# Minibinder design review: TonB from Pedobacter

The target is protein TonB from Pedobacter.

Target sequence: MKKLMIFGCLTAATLFACTNTDKPKEPVSSDTMTVTEKIPEPITKDTSKVYDFVALDSQPSFPGGTHGFYEYLRTNLKYPPMAIKNNTEGKVYVSFVVETDGSLSDIKIDRKLGAGTDEEAVRVLKKSPKWIPGKYKGEVVRTKFNIPISFTLTDKKA

Starting binder sequence: NKAKLKELKRKFKRNQRKYAREFREFLREFIRNAKKGKDSGDQWIYMMQMMDMMEMQMDMMREAIKKVAAQ

The two are predicted to dock like this:
Amino acid sequence: MKKLMIFGCLTAATLFACTNTDKPKEPVSSDTMTVTEKIPEPITKDTSKVYDFVALDSQPSFPGGTHGFYEYLRTNLKYPPMAIKNNTEGKVYVSFVVETDGSLSDIKIDRKLGAGTDEEAVRVLKKSPKWIPGKYKGEVVRTKFNIPISFTLTDKKA
Amino acid sequence: NKAKLKELKRKFKRNQRKYAREFREFLREFIRNAKKGKDSGDQWIYMMQMMDMMEMQMDMMREAIKKVAAQ
């Protein structure tokens, strides 16, 4: 059944602790090797180059941070009537590129849910305010970002 | 290679710490709002959504590390 994660205390710690139990001692210097060494694959200043956020020095973010993004979703995401009718619940997995100017492009559904939810996830992202773009080695770069958008019927079905 | 793998693992742990900080800041805001009598039901949903996003991001980083390690 769903593990009802007890809100408040442990949920972040669980995700955090799972990897951090291995001697969380901060190393001496910021980096063992000069992190300025390029990633093994050739990285060029190509406007078509999209960086995985894994390699970034600074990740893209929504204005107001992660909280701001979920507040945006809370106020703008509309449960599709078809999904309400069908009791469709779940996650739509979406990917997009955060452009160097903060706009979102190349919005794709990585995993569909159906009943209009996929289209709604795209709609709300297309209306998103500009994000703060990611940086790599001091330069603003295009970054691929992936998120799940959840559709949950909490006080419906009355 | 080894240098790329080391760098990715280092950035993974750095991002993990960053997400933990962001989550703690969000949690403080959440508790503050709860003390103001705000509806906690919606907040639970958005808390879970934020955790799902962070987990997805960390999973993507793990996959990137696996890909480099398999080379």

All structures and binding outcomes here are computed predictions, not laboratory measurements.

## Around target Phe53 and Asn146

Step 1. Swapping in K18I/M61E is predicted to leave an about equally good binder. In the starting design, binder Lys18 on helix 1 grazes target Gln59, and binder Met61 on helix 2 lies against target Phe53 and Val54. Glutamate would bring a charge to that hydrophobic patch, but the variant cannot be placed reliably, so contacts do not explain the tie. The starting design remains the parent sequence.

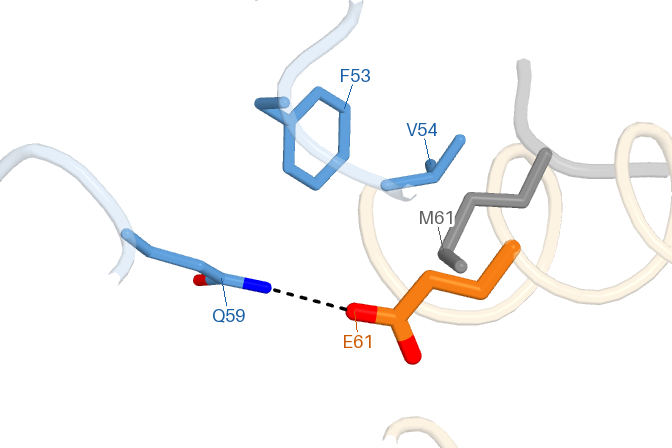
M61E beside target Phe53, Val54 and Gln59, with the old side chain gray, the new one orange and target residues blue. Throughout, dashed lines are the polar contacts of just the one model drawn; the discussion ignores those that don't recur across predictions.

Step 2. For M60Q, the predicted verdict is an improved binder. Binder Met60 rests on target Phe53 and Asn146. In a shifted pose, glutamine keeps the Phe53 contact and hydrogen bonds to Asn146. An amide of similar length plausibly suits a site that is part aromatic and part polar. The substitution is carried forward.

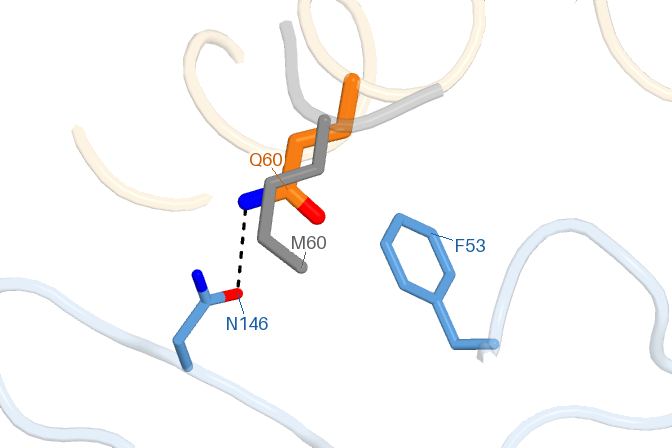
M60Q with target Phe53 and Asn146.

Step 3. Compared with the parent sequence, F26N/Q60H produces looser predicted binding. It replaces binder Phe26, which leans on target His67, and binder Gln60, the partner of target Phe53 and Asn146. No dependable pose emerges, and either substitution could be responsible. Both are dropped.

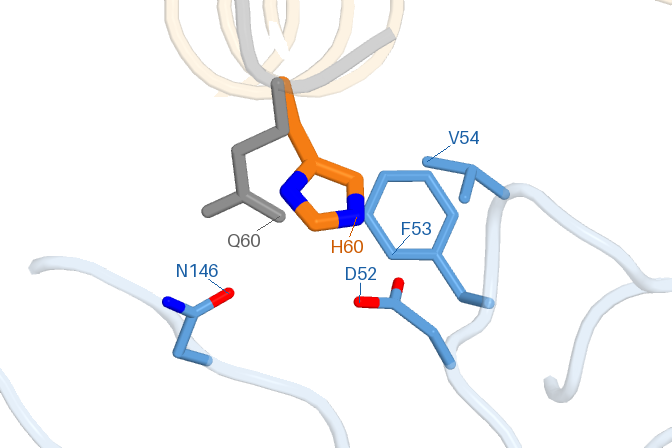
Q60H laid onto the earlier design's pose, near target Asp52, Phe53, Val54 and Asn146.

## The target's strands and Arg74

Step 4. Introducing D42Y/D52I is expected to make a far weaker binder. Binder Asp42 only brushes target Arg74, whereas binder Asp52 forms a salt bridge with target Lys91. Isoleucine cannot supply that charge pairing, which makes it the likelier cause, but it is not tested alone and the variant's placement is uncertain. Neither substitution is kept.

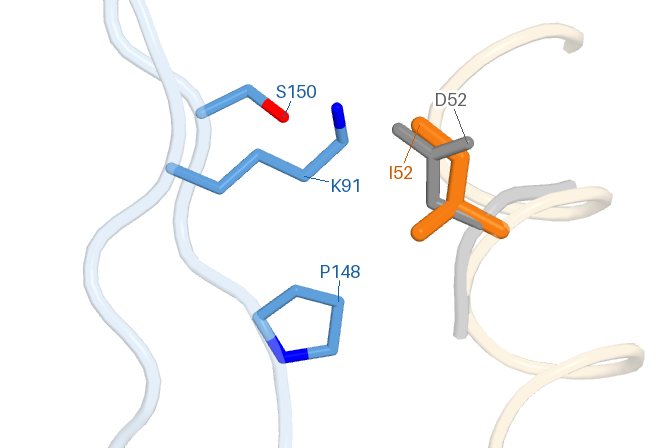
D52I with target Lys91, Pro148 and Ser150.

Step 5. The F12Y/D42R/Q57H variant is modelled as an improved binder. Binder Phe12 has no consistent partner, while Tyr12 touches and hydrogen bonds to target Thr19. Binder position 42 trades a glancing contact with target Arg74 for one with Asp155. Binder His57 sits against target Phe53 and Phe145, as glutamine does, and restores a hydrogen bond to the Asn146 backbone seen in the starting design. The pose moves, bringing binder Ile45 onto target Thr152 and binder Met51 onto target Leu15. The credit cannot be divided, and all three substitutions are kept.

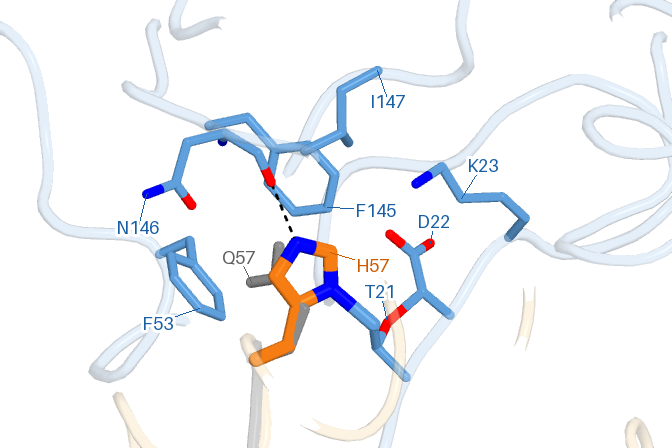
Q57H near target Phe53, Phe145, Asn146 and Ile147, with the old binder laid onto the new pose.

Step 6. Against the parent sequence, L8Y/Y46D gives tighter computed binding. Binder Leu8 skims target Val54 and Ala55, while Tyr8 settles on Ala55. Binder Tyr46 lies against target Tyr70 and Arg74; Asp46 gives up Tyr70 but adds a salt bridge to Arg74. Charge pairing may help, as may the larger side chain at position 8. Both are carried forward, although the shifted pose parts binder Met51 from target Leu15 and breaks the hydrogen bond from binder Gln60 to target Asn146.

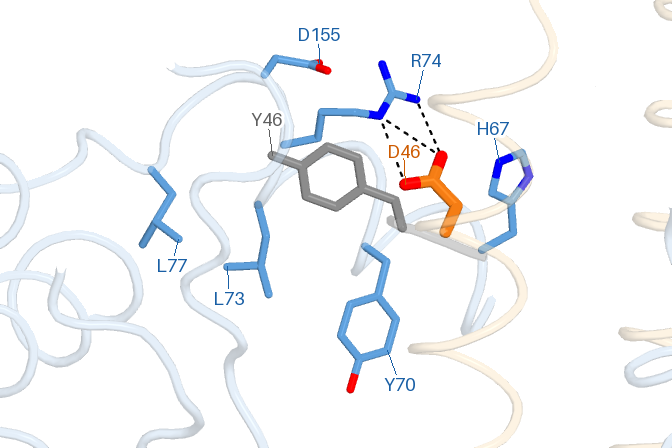
Y46D with target His67, Tyr70, Arg74 and their neighbours.

Step 7. Swapping in H57Y is predicted to leave a much weaker binder. Binder His57 fits against target Phe53 and Phe145 while hydrogen bonding to the Asn146 backbone. The variant has no trustworthy pose, but tyrosine is probably too long to preserve that arrangement. Histidine stays.

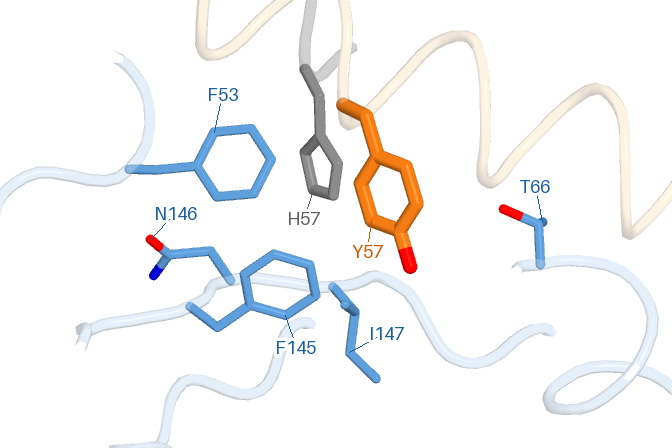
H57Y among target Phe53, Thr66, Phe145, Asn146 and Ile147.

## The rim and the hydrophobic centre

Step 8. For L27I, the computed verdict is an equivalent binder. Neither leucine nor isoleucine at binder position 27 holds a persistent target contact in this comparison, which is consistent with so conservative an exchange having little effect. The parent sequence is unchanged.

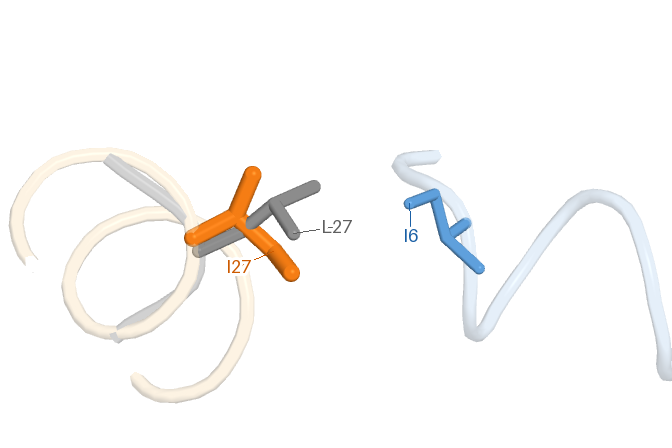
L27I near target Ile6, with the old binder laid onto the new pose.

Step 9. Relative to the parent sequence, I45K/M61F produces tighter predicted binding. Binder Met61 by now contacts only target Val54, whereas Phe61 covers both Phe53 and Val54. Binder position 45 stays marginal, moving from target Thr154 to Thr152. Elsewhere, binder Gln60 regains its hydrogen bond to target Asn146, binder Met51 meets target Ala12, and binder Lys11 loses its packing against target Asp57. Fuller coverage of the hydrophobic patch is a reasonable explanation, though M61F is not isolated. Both substitutions are kept.

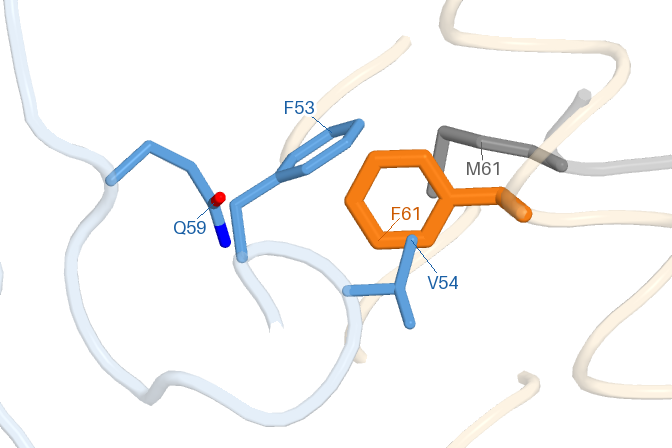
M61F with target Phe53, Val54 and Gln59.

Step 10. Introducing D52E/M53I is expected to weaken binding greatly. Binder Glu52 preserves the salt bridge to target Lys91 and adds packing against Lys91 and Pro148. Binder Met53, however, spans target Thr66, Tyr70, Ile147 and Pro148, and the shorter, branched isoleucine reaches only Ile147 and Pro148. That lost reach is the likelier problem. The altered pose adds a salt bridge from binder Lys45 to target Asp155, without rescuing the variant, which is discarded.

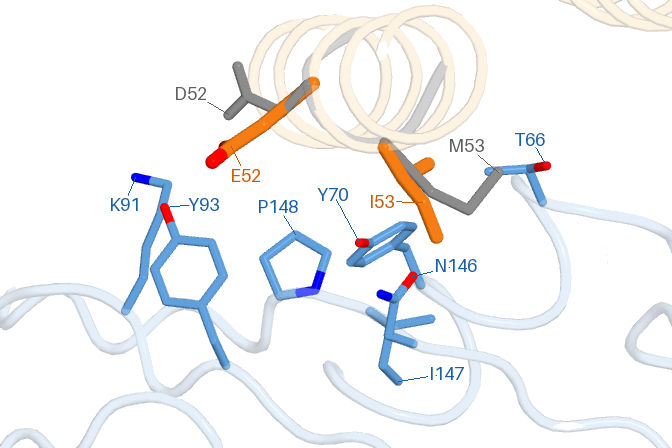
D52E/M53I near target Thr66, Tyr70, Lys91, Ile147 and Pro148, with the old binder laid onto the new pose.

## Binder helix 1, facing target Ala55 and Thr66

Step 11. The Y8M/Y19F/E22K variant is modelled as a severely impaired binder. In the parent sequence, Tyr8 rests on target Ala55, Tyr19 grazes target Thr66, and Glu22 hydrogen bonds to that threonine's backbone and side chain. None of the replacements keeps a lasting contact. As the pose changes, binder Gln49, Met50 and Met51 lose target Ser150, His67 and Ala12 respectively, though the Gln49 backbone gains a hydrogen bond to target Tyr70. Lysine cannot accept hydrogen bonds as glutamate does, so E22K is a plausible contributor. All three are dropped.

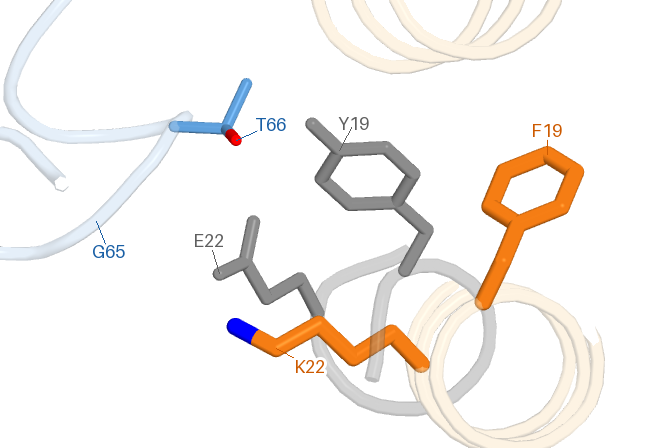
Y19F/E22K with target Gly65 and Thr66.

Step 12. Compared with the parent sequence, K11Y/Q60T gives looser computed binding. Binder Tyr11 still lies against target Ala55 and Leu56, but lacks lysine's salt bridge to Asp57 and hydrogen bond to the Ala55 backbone. Binder Thr60 keeps target Phe53 and adds Val54, but lacks glutamine's hydrogen bond to Asn146, perhaps because it is too short. The new pose separates binder Met53 from target Ile147, and binder Glu7 from the like-charged target Asp57. Either substitution may carry the cost, and neither is retained.

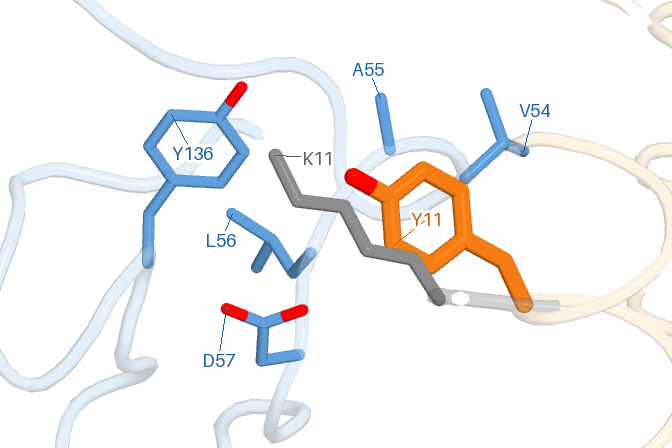
K11Y with target Val54, Ala55, Leu56, Asp57 and Tyr136.

Step 13. Swapping in E22M/K67A is predicted to leave a far weaker binder. Binder position 67 has no regular partner before or after. Binder Met22 touches target Thr66 but makes none of glutamate's hydrogen bonds. The binder also shifts, and its Met50, Met51 and Met54 lose target His67, Ala12 and Thr66 respectively. Together with step 11, this suggests that Glu22 anchors the pose. The parent sequence stands.

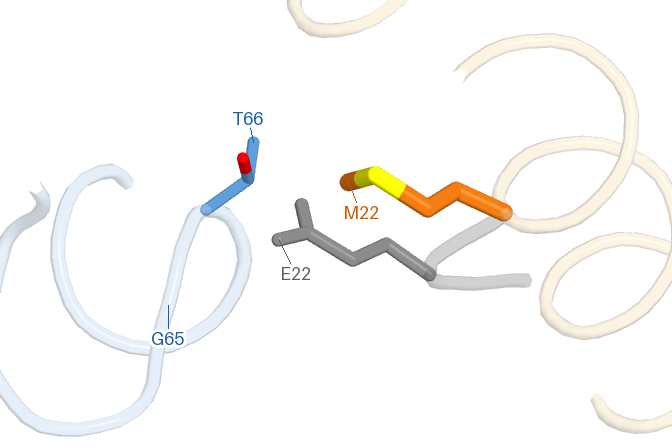
E22M with target Gly65 and Thr66.

Step 14. For K11I/F23L, the predicted verdict is an improved binder. Binder Ile11 keeps packing against target Ala55, but gives up lysine's backbone hydrogen bond there, along with the Leu56 contact and Asp57 salt bridge. Binder position 23 has no stable target contact in either form. In the adjusted pose, binder Lys45 forms a salt bridge with target Asp155 and binder Phe61 reaches target Gln59, while binder Met51 leaves target Ala12. The local contacts do not explain the gain, which may come from this repositioning. Lysine's polar contacts look dispensable, so their loss alone is unlikely to explain step 12. Both substitutions are carried forward.

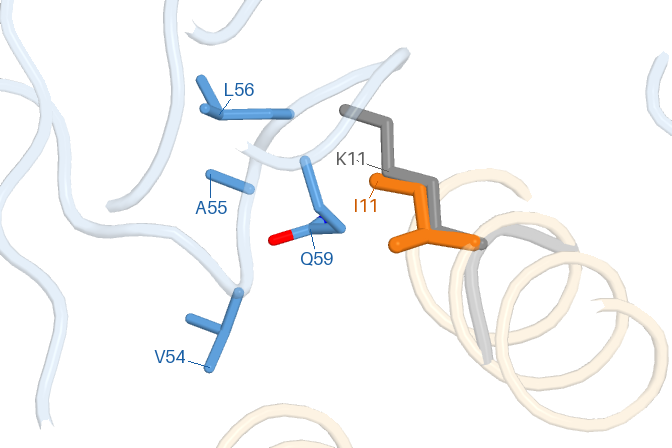
K11I near target Val54, Ala55, Leu56 and Gln59, with the old binder laid onto the new pose.

## Around target Tyr70 and Gln59

Step 15. Against the parent sequence, K18R/Q49D produces equivalent modelled binding. Binder Arg18 lies against target Gln59, which lysine only brushes. Binder Asp49 keeps glutamine's contact with target Tyr70 but not Ser150, and a shift in pose removes the hydrogen bond from binder Lys45 to target Thr154. Gains and losses may cancel. Neither substitution is adopted.

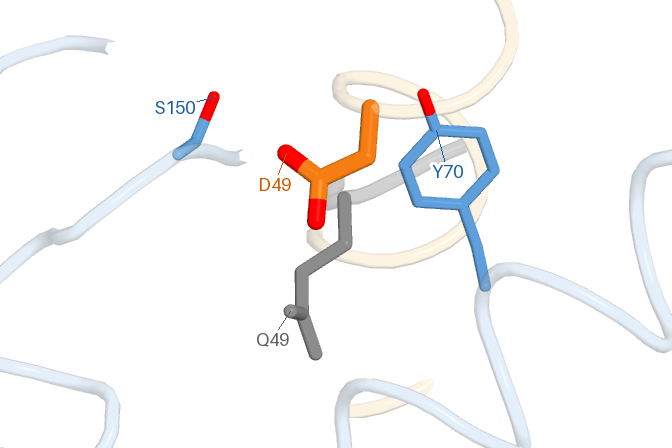
Q49D with target Tyr70 and Ser150.

Step 16. Introducing Q49D/M54L is expected to make a weaker binder. Binder Asp49 again keeps target Tyr70 and loses Ser150, this time adding a salt bridge to Lys91 and a hydrogen bond from its own backbone to Tyr70. Binder Leu54 scarcely reaches target Thr66, on which methionine rests. The pose moves: binder Met50 gains target Tyr70, but binder Glu22 loses its bond to the target Thr66 backbone, binder Lys45 its bond to target Thr154, and binder Asp46 its packing against target Arg74. Step 15 points suspicion toward M54L, although K18R could mask a cost of Q49D there. Both are dropped.

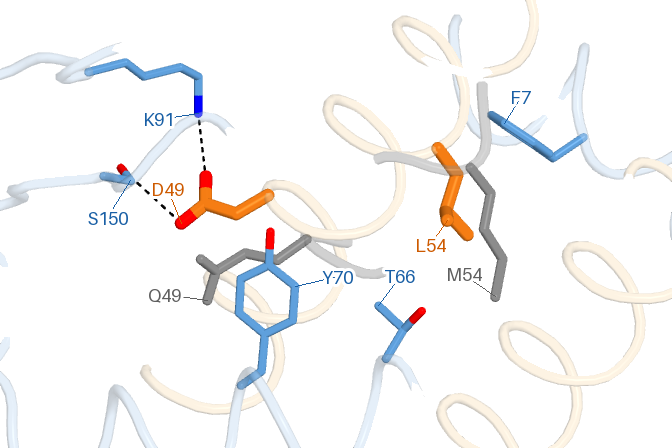
Q49D/M54L with target Phe7, Thr66, Tyr70, Lys91 and Ser150.

Step 17. The R14A/K18R/D59A variant is computed to be an equivalent binder. Binder Ala14 forfeits arginine's hydrogen bond to the target Asp57 backbone, binder Arg18 again firms up the contact with target Gln59, and binder position 59 has no steady partner either way. With a change in pose, binder Ile11 gains target Leu56 and binder Phe61 loses target Gln59. These changes appear minor or offsetting, and the parent sequence stays.

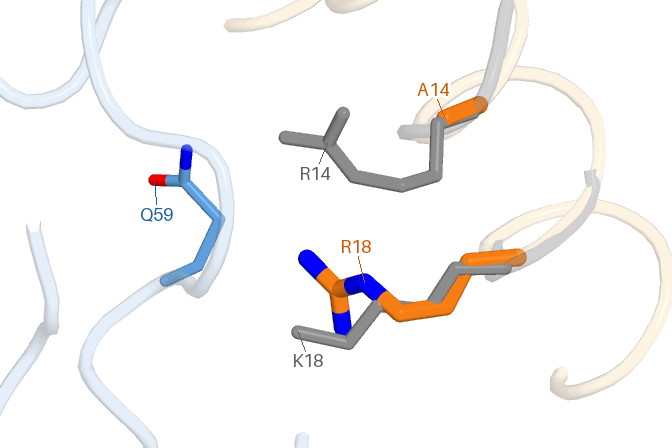
R14A/K18R near target Gln59, with the old binder laid onto the new pose.

## The whole interface

The best design comes from step 14 and carries L8Y/K11I/F12Y/F23L/D42R/I45K/Y46D/Q57H/M60Q/M61F. Its predicted binding is far better than that of the starting design, and its interface is modelled with confidence.

Final binder sequence: NKAKLKEYKRIYKRNQRKYARELREFLREFIRNAKKGKDSGRQWKDMMQMMDMMEMHMDQFREAIKKVAAQ

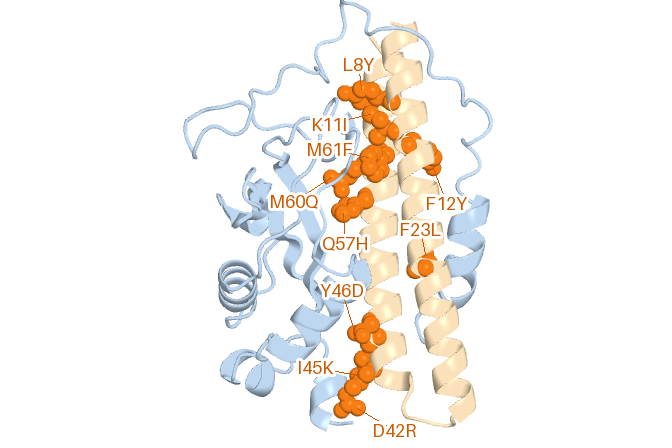
The final complex, with the target pale blue, the binder pale orange and side chains that differ from the start as orange spheres.

The predictions favor a binder whose helix 2 lays long, flexible hydrophobic side chains across the site: Met53 spanning target Thr66, Tyr70, Ile147 and Pro148, probably supported by Met54 and by the untested Met50 and Met56. Around target Phe53, they favor binder His57 and Gln60, which combine packing with hydrogen bonds to target Asn146, and an aromatic ring at binder position 61. Positions 57 and 60 have the cleanest evidence, from single substitutions.

Around that centre, the favored designs use acidic binder residues: Glu22 for target Thr66, Asp46 for target Arg74 and Asp52 for target Lys91. Binder Lys45 complements target Asp155, while simple packing from binder Tyr8 and Ile11 appears sufficient at target Ala55. These preferences are inferred from combined substitutions.

The predictions argue most directly against tyrosine at binder position 57. They also disfavor variants that remove the carboxylate at binder position 22 or 52, put branched residues in place of Met53 or Met54, or exchange Gln60 for histidine or threonine, though each of those changes comes with other substitutions.